# Sequence variation in a nanobody against an archaeal winged helix-turn-helix protein

The target was a winged helix-turn-helix domain-containing protein from Archaea.

Target sequence: MAEELKDRILKFLEDKRGQKFNIRAISKELGISYATCLKWVEVLIAENKIKVEDYGNIKLVWVEENERPSGEN

Starting nanobody: QVQLVESGGGLVQPGGSLRLSCAASRSFSGLILMGWYRQAPGKERESVASHFRSGFTYYADSVKGRFTISRDNAKNTVYLQMNSLKPEDTAVYYCTTVLRRGNERSWGQGTQVTVSS

Structure prediction before any mutation:
Amino acid sequence: MAEELKDRILKFLEDKRGQKFNIRAISKELGISYATCLKWVEVLIAENKIKVEDYGNIKLVWVEENERPSGEN
Amino acid sequence: QVQLVESGGGLVQPGGSLRLSCAASRSFSGLILMGWYRQAPGKERESVASHFRSGFTYYADSVKGRFTISRDNAKNTVYLQMNSLKPEDTAVYYCTTVLRRGNERSWGQGTQVTVSS
Repeated sequence: MAEELKDRILKFLEDKRGQKFNIRAISKELGISYATCLKWVEVLIAENKIKVEDYGNIKLVWVEENERPSGEN
Repeated sequence: QVQLVESGGGLVQPGGSLRLSCAASRSFSGLILMGWYRQAPGKERESVASHFRSGFTYYADSVKGRFTISRDNAKNTVYLQMNSLKPEDTAVYYCTTVLRRGNERSWGQGTQVTVSS
């Protein structure tokens, strides 16, 4: 299901807490298209599950280290 | 730091409509997104809709087909058109935004929406 890809992306970032990844890197690691990866990353940002910085031609996303508990699980 | 000013909340009957507005103190070009969260009594704050700088729009499943988010770049404003309102939509609605740099999410003061017969 489409939500399974969202969960896979989130899990990947949670396994690498504090590390910043661009969309291309995540897409290659999970074997999914850039467009699909970007869509679910944007959903995760909208749901406040991940952090983002946008440098114009590159977006970096991550999950914070030592983040306080939230409703994400 | 971004200041957010919400308006448009109120009391409405089931099946009715409301339009929320949120004006930002910063140009949309400096933001990743603007959007809306809501919090009902005794519940966690939940995402409702977001309009991304990229043009992507997000909707929670519970509001798809009933709510529409739109933006007016000249006014640095987003709107949430809420149609076919249900009692379950009763909540405080918060405008929110994320800066492009600094990764900080900002929140408005909230506006009450009450759907009641």

Every structure and every change in binding described here was computed by a model; none was measured in an experiment.

## Round 1: p.Leu33Ile

With residues counted sequentially along each chain, Leu33 sat in CDR1 of the binder and made only marginal contact with Ile45 and Ala46 of the target. The mutation swapped it for an isomer of nearly equal size. The p.Leu33Ile variant was scored, and the predicted effect was detrimental, so the starting design remained the incumbent. Ile33 packed against target Ala46, but the hydrogen bond from the binder's Gly102 backbone to target Glu53 disappeared. The branched side chain may have fitted less easily here, though the contacts do not settle the matter.

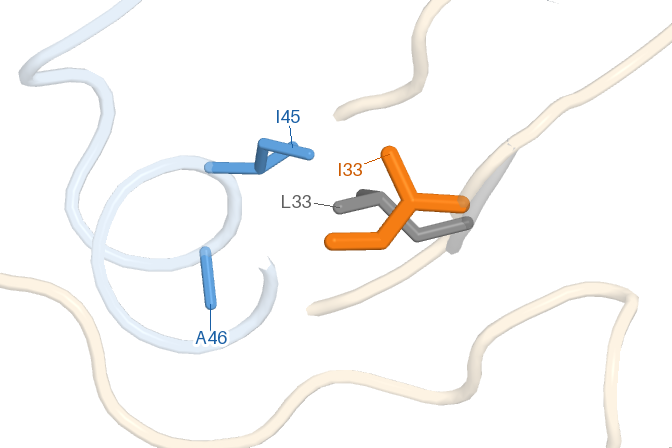
Close-up of p.Leu33Ile near target Ile45 and Ala46, with the old side chain in gray, the new one in orange and the target's residues in blue. Each close-up shows one of several predicted models, with close polar atoms joined by dashes; some don't hold up in repeat predictions, and the text doesn't count them.

## Round 2: p.Arg100His

Arg100, in CDR3, met target Asp54 in three ways: a backbone-to-backbone hydrogen bond, side-chain packing and a salt bridge. Where p.Arg100His was made, the binder's predicted affinity slipped by a large margin, and the incumbent stood. His100 kept the backbone bond and the packing but not the salt bridge. Histidine is mostly uncharged at neutral pH, so the lost charge pairing with Asp54 is the likely reason.

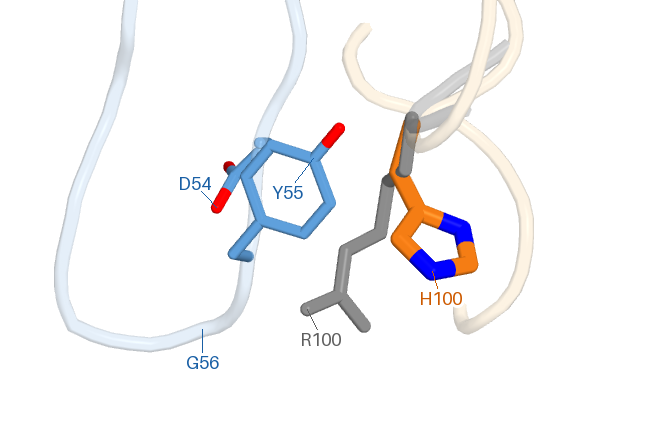
Close-up of p.Arg100His beside target Asp54, Tyr55 and Gly56.

## Round 3: p.Phe56Tyr, p.Gly102Asp and p.Arg105Lys

Three binder residues changed together. Phe56, in CDR2, packed against target Glu42 and Val43. Gly102, in CDR3, gave a backbone hydrogen bond to Glu53. Arg105, also in CDR3, used its side chain to hydrogen-bond the backbone of Ile45 and the side chain of Asn48, which it also packed against. Predicted affinity for the triple variant went down sharply, and the incumbent was retained. The model found no reliable placement for the altered complex, so there were no new contacts to read. Asp102 would have brought a negative charge towards Glu53, but the mutations cannot be judged separately.

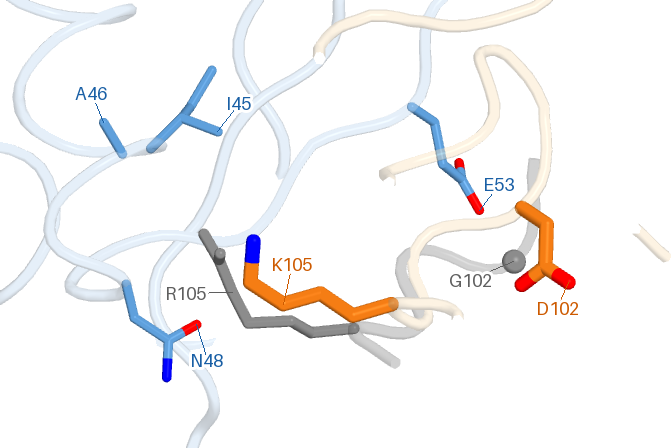
Close-up of p.Arg105Lys and p.Gly102Asp near target Ile45, Ala46, Asn48 and Glu53.

## Round 4: p.Ile32Tyr, p.Val98Ile and p.Asn103Gly

Ile32, in CDR1, packed against target Val52 and Asp54. In CDR3, Val98 grazed Val52 and Asn103 packed against Trp62. The triple variant was scored, and the predicted effect was beneficial; all three mutations passed into a new incumbent. Tyr32 now hydrogen-bonded to target Glu42 and packed against Ile45, Val52, Asp54 and Lys59. Ile98 packed fully on Val52, while Gly103 gave up the Trp62 contact. The larger side chains at 32 and 98 plausibly covered more of the target, but the gain belongs to the set.

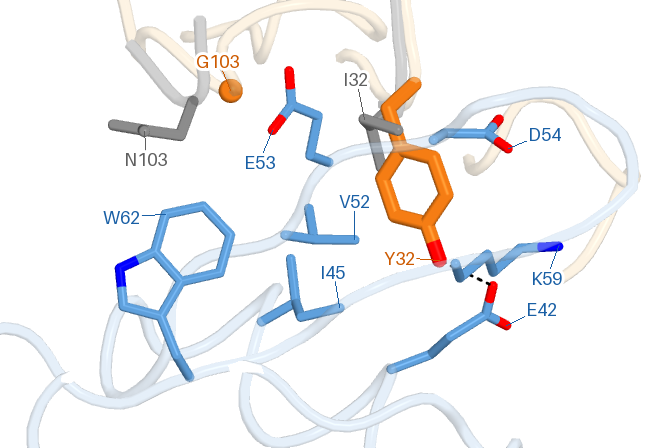
Close-up of p.Ile32Tyr and p.Asn103Gly among target Glu42, Ile45, Val52, Glu53, Asp54, Lys59 and Trp62.

## Round 5: p.Leu33Ala

Position 33 was revisited, with Leu33 only grazing target Ile45. Where p.Leu33Ala was made, the binder's predicted affinity climbed, and the mutation was carried forward. Ala33 itself had no steady contact with the target. Around it, Phe52 packed on Ile45, Ser54 hydrogen-bonded to Glu42 and Phe56 reached Lys39, while Tyr32 lost Ile45 and Tyr58 lost Glu47. A smaller side chain may have given the neighbouring loops room to settle.

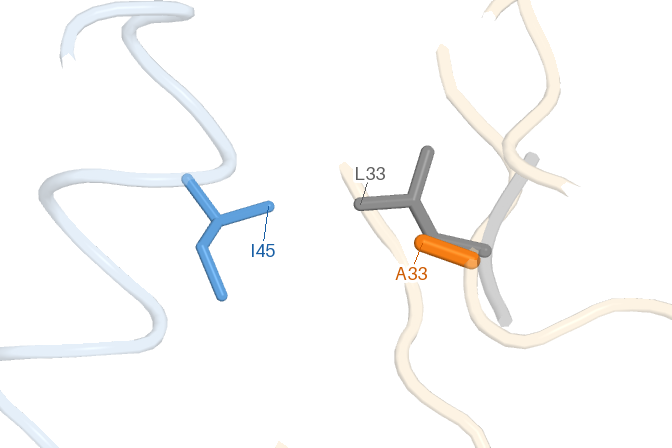
Close-up of p.Leu33Ala near target Ile45.

## Round 6: p.Tyr58Trp

Tyr58, in CDR2, packed against target Val43 and Ala46. Predicted affinity for the p.Tyr58Trp variant went down, and the incumbent was unchanged. Trp58 kept both contacts and added Glu47, yet Phe56 lost its packing on Lys39. The bulkier ring system may have crowded its neighbour, so that extra contact at 58 brought no net gain.

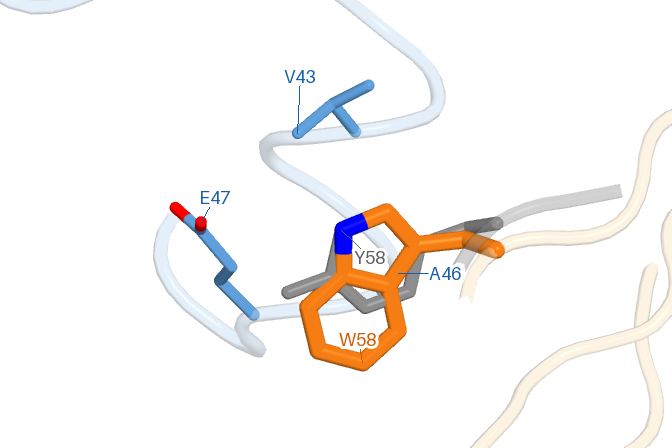
Close-up of p.Tyr58Trp beside target Val43, Ala46 and Glu47.

## Round 7: p.Tyr32Val

Tyr32 hydrogen-bonded to target Glu42 and packed against Glu42, Val52, Asp54 and Lys59. The p.Tyr32Val variant was scored, and the predicted effect was inconsequential; the incumbent kept its tyrosine. Val32 touched only Val52, while Tyr58 regained Glu47. The surviving contact between two nonpolar side chains may account for much of what this position contributes.

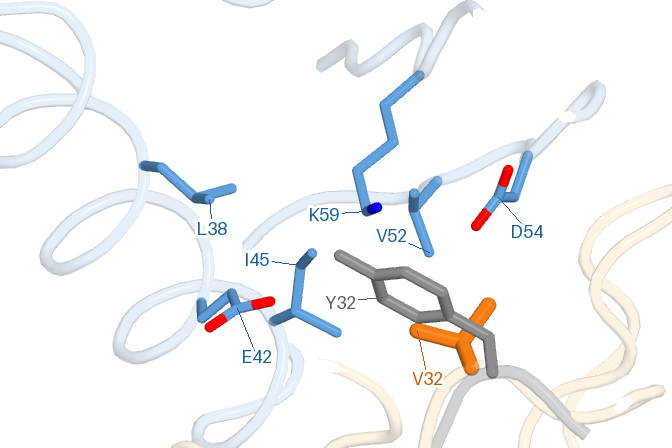
Close-up of p.Tyr32Val among target Leu38, Glu42, Ile45, Val52, Asp54 and Lys59.

## Round 8: p.Tyr32His

The same tyrosine, with the same contacts, was next replaced by histidine. Where p.Tyr32His was made, the binder's predicted affinity slipped, and Tyr32 stayed in the incumbent. His32 still packed on target Val52, Asp54 and Lys59 and formed a hydrogen bond to Asp54, but it no longer touched Glu42. Histidine is more polar than either tyrosine or valine, which may suit it less to Val52.

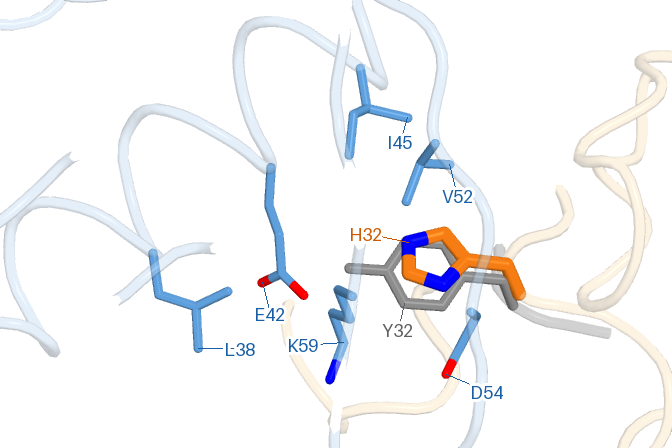
Close-up of p.Tyr32His among target Leu38, Glu42, Ile45, Val52, Asp54 and Lys59.

## Round 9: p.Phe52Leu, p.Tyr58Lys and p.Arg105Leu

Phe52, in CDR2, packed against target Glu42, Ile45 and Ala46; Tyr58 packed against Val43 and Ala46; Arg105 held the Ile45 backbone and Asn48. Predicted affinity for the triple variant went down heavily, and the incumbent stood. No dependable pose emerged. The set removed two aromatic rings and a hydrogen-bonding arginine, a plausible collective loss that cannot be divided among them.

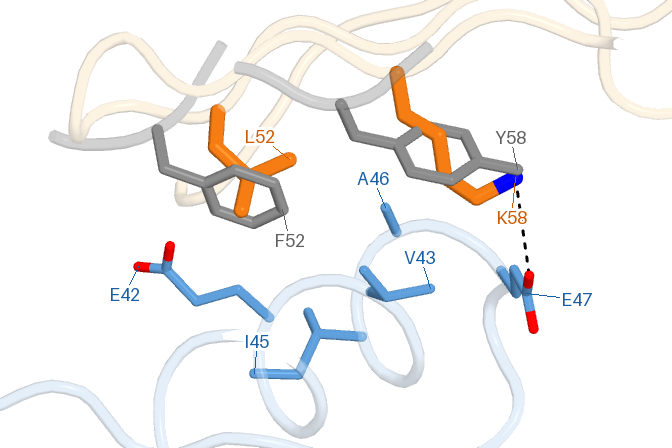
Close-up of p.Tyr58Lys and p.Phe52Leu near target Glu42, Val43, Ile45, Ala46 and Glu47.

## Round 10: p.Gly102Arg

In the incumbent, Gly102 only brushed target Glu53. The p.Gly102Arg variant was scored, and the predicted effect was inconsequential, so glycine was kept. Arg102 made only slight contact with Val52 and Glu53. Its positive charge could in principle have paired with Glu53, but no salt bridge appeared, which fits the flat result.

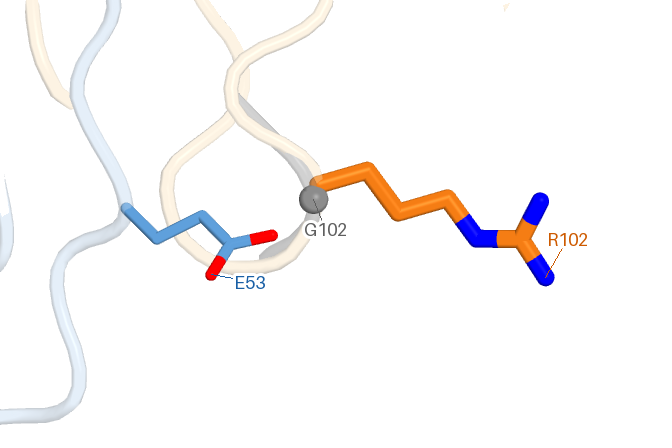
Close-up of p.Gly102Arg near target Glu53.

## Round 11: p.Phe28Leu, p.Tyr32Val and p.Ser54Thr

Phe28, in CDR1, had no steady contact with the target. Tyr32 made its usual contacts with Glu42, Val52, Asp54 and Lys59, and Ser54, in CDR2, hydrogen-bonded to Glu42. Where all three mutations were made, the binder's predicted affinity was preserved, and none was carried forward. Leu28 remained without contact, Val32 kept only Val52, and Thr54 held the hydrogen bond while also packing on Glu42. Gains and losses may have offset one another within the set.

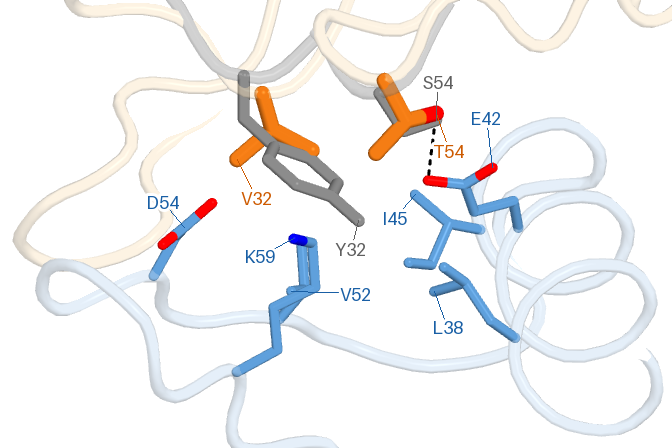
Close-up of p.Tyr32Val and p.Ser54Thr among target Leu38, Glu42, Ile45, Val52, Asp54 and Lys59.

## Round 12: p.Ser54Thr

Here the Ser54 mutation was made alone, starting again from the hydrogen bond to target Glu42. Predicted affinity for the p.Ser54Thr variant went up, and Thr54 joined the incumbent. It kept the hydrogen bond and added packing on Glu42. Threonine has serine's hydroxyl plus a methyl group, and that small extra surface is the likely source of the gain.

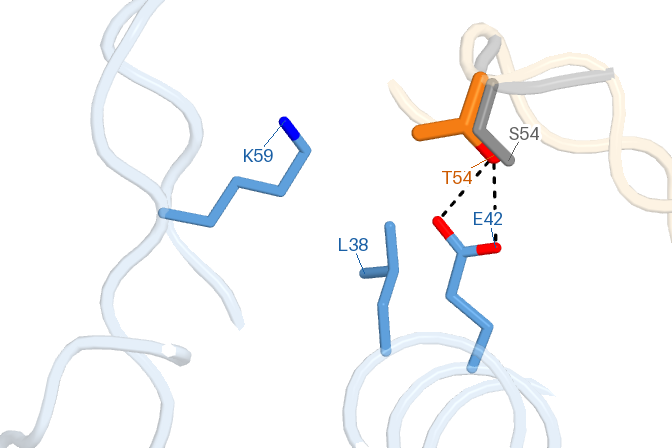
Close-up of p.Ser54Thr near target Leu38, Glu42 and Lys59.

## Round 13: p.Phe52Tyr, p.Arg53Asn and p.Phe56Met

Phe52 packed on target Glu42, Ile45 and Ala46; Arg53 grazed Asp54; Phe56 packed on Lys39, Glu42 and Val43. The triple variant was scored, and the predicted effect was strongly detrimental, leaving the incumbent in place. Tyr52 hydrogen-bonded to the backbone of Glu42 and Ala46 but packed only on Glu42. Asn53 hydrogen-bonded to Asp54, and Met56 kept only Glu42. The new polar contacts apparently did not repay the lost packing, although the set hides each share.

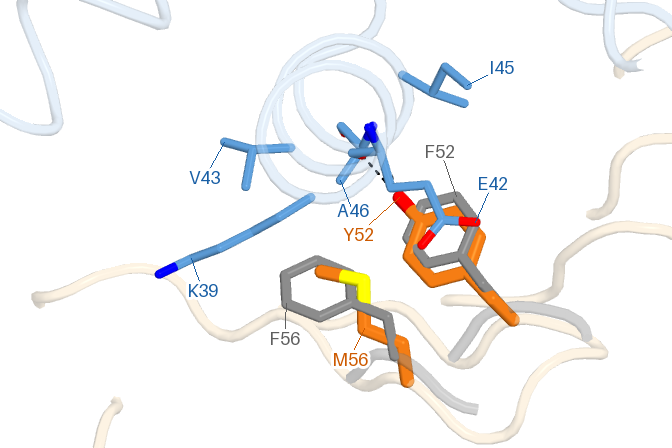
Close-up of p.Phe52Tyr and p.Phe56Met near target Lys39, Glu42, Val43, Ile45 and Ala46.

## Round 14: p.Phe56Leu, p.Tyr58Gly and p.Arg101Ser

Phe56 covered target Lys39, Glu42 and Val43, Tyr58 covered Val43 and Ala46, and Arg101, in CDR3, packed on Tyr55. Where these three mutations were made, the binder's predicted affinity slipped badly, and the incumbent held. The complex could not be placed with confidence. All three replacements were smaller, so lost coverage is a reasonable but undivided explanation.

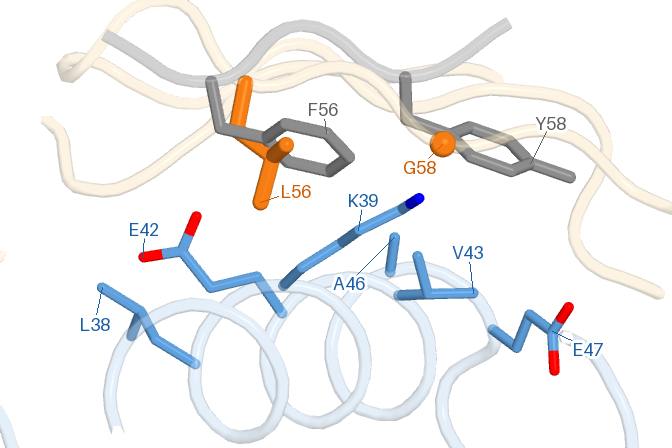
Close-up of p.Phe56Leu and p.Tyr58Gly near target Leu38, Lys39, Glu42, Val43, Ala46 and Glu47.

## Round 15: p.Phe52Trp

Phe52, packed on target Glu42, Ile45 and Ala46, was changed alone. Predicted affinity for the p.Phe52Trp variant went down by a large margin, and phenylalanine was retained. The model gave no trustworthy pose. Tryptophan is aromatic too, so its greater bulk is the likelier problem.

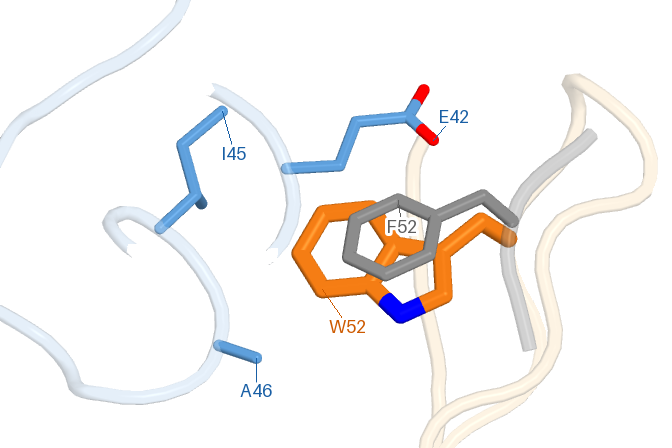
Close-up of p.Phe52Trp near target Glu42, Ile45 and Ala46.

## Round 16: p.Tyr32Arg

Tyr32 still bonded to target Glu42 and packed on Glu42, Val52, Asp54 and Lys59. The p.Tyr32Arg variant was scored, and the predicted effect was severely detrimental; the incumbent did not change. No reliable pose was obtained. Arginine might have been expected to pair with Glu42 or Asp54, but Lys59 carries a like charge, and the contacts cannot decide the cause.

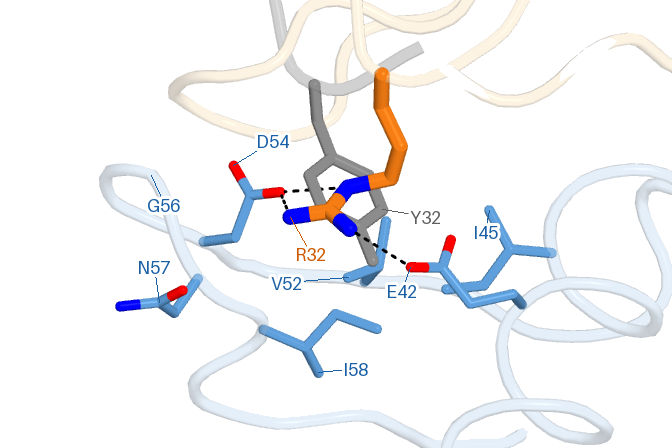
Close-up of p.Tyr32Arg near target Glu42, Ile45, Val52, Asp54, Gly56, Asn57 and Ile58.

## Round 17: p.Tyr32Lys

The same tyrosine and contacts were tested against lysine. Where p.Tyr32Lys was made, the binder's predicted affinity slipped far, and Tyr32 remained. Again the model offered no firm placement. A full positive charge near Lys59 and nonpolar Val52 may be poorly tolerated, despite the acidic residues nearby.

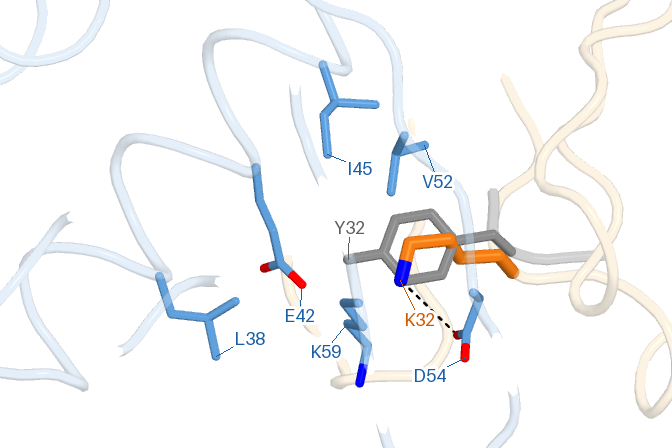
Close-up of p.Tyr32Lys among target Leu38, Glu42, Ile45, Val52, Asp54 and Lys59.

## Round 18: p.Phe56Asp, p.Tyr58Phe and p.Gly102Asp

Phe56 packed on target Lys39, Glu42 and Val43, Tyr58 on Val43 and Ala46, and Gly102 brushed Glu53. Predicted affinity for the triple variant went down greatly, and the incumbent survived. Phe58 kept both of tyrosine's contacts, and Asp102 still only brushed Glu53. Asp56, however, touched only Glu42, where two negative charges now lay close together. That repulsion probably contributed, though the set does not prove it.

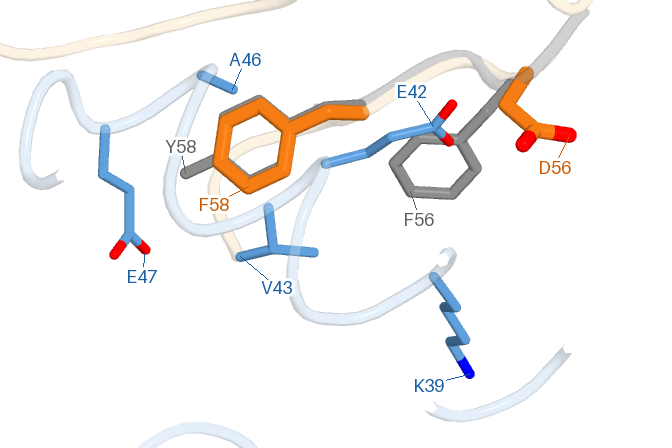
Close-up of p.Tyr58Phe and p.Phe56Asp near target Lys39, Glu42, Val43, Ala46 and Glu47.

## The final design

The last incumbent was the best design overall, with a predicted improvement over the start that was large. It carried p.Ile32Tyr, p.Leu33Ala, p.Ser54Thr, p.Val98Ile and p.Asn103Gly.

Final nanobody: QVQLVESGGGLVQPGGSLRLSCAASRSFSGLYAMGWYRQAPGKERESVASHFRTGFTYYADSVKGRFTISRDNAKNTVYLQMNSLKPEDTAVYYCTTILRRGGERSWGQGTQVTVSS

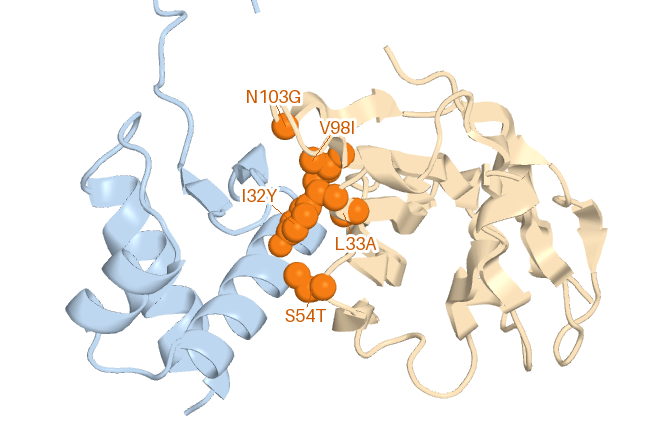
The whole final complex, with the target in pale blue, the binder in pale orange and the side chains that differ from the start as orange spheres.

## What this target wants from a binder

The predictions favored an aromatic CDR2 surface against the target helix that carries Glu42, Val43 and Ala46. Phenylalanine was best at 52, where tryptophan alone was far worse. Phenylalanine at 56 and tyrosine at 58 also looked worth keeping, but apart from the weaker Trp58, their replacements were tested only in sets. At 54, threonine was favored for combining a hydrogen bond to Glu42 with a little packing.

Against the strand residues Val52 and Asp54, the predictions favored arginine at 100, whose charge pairs with Asp54. Position 32 accepted tyrosine or valine about equally, but histidine was worse and arginine and lysine much worse. Isoleucine at 98 came with an improved set and packed on Val52, though its own share is unknown. At 33, small alanine was preferred to leucine, and isoleucine did worse than leucine.

Arg105 appeared to anchor Ile45 and Asn48, but its replacements never stood alone. Position 102 tolerated arginine without benefit; aspartate there appeared only in failing sets. On these predictions, the changes to avoid are extra bulk at 52 or 58, positive charge at 32, and loss of the charge at 100. Acidic side chains facing Glu42 or Glu53 are best treated with caution.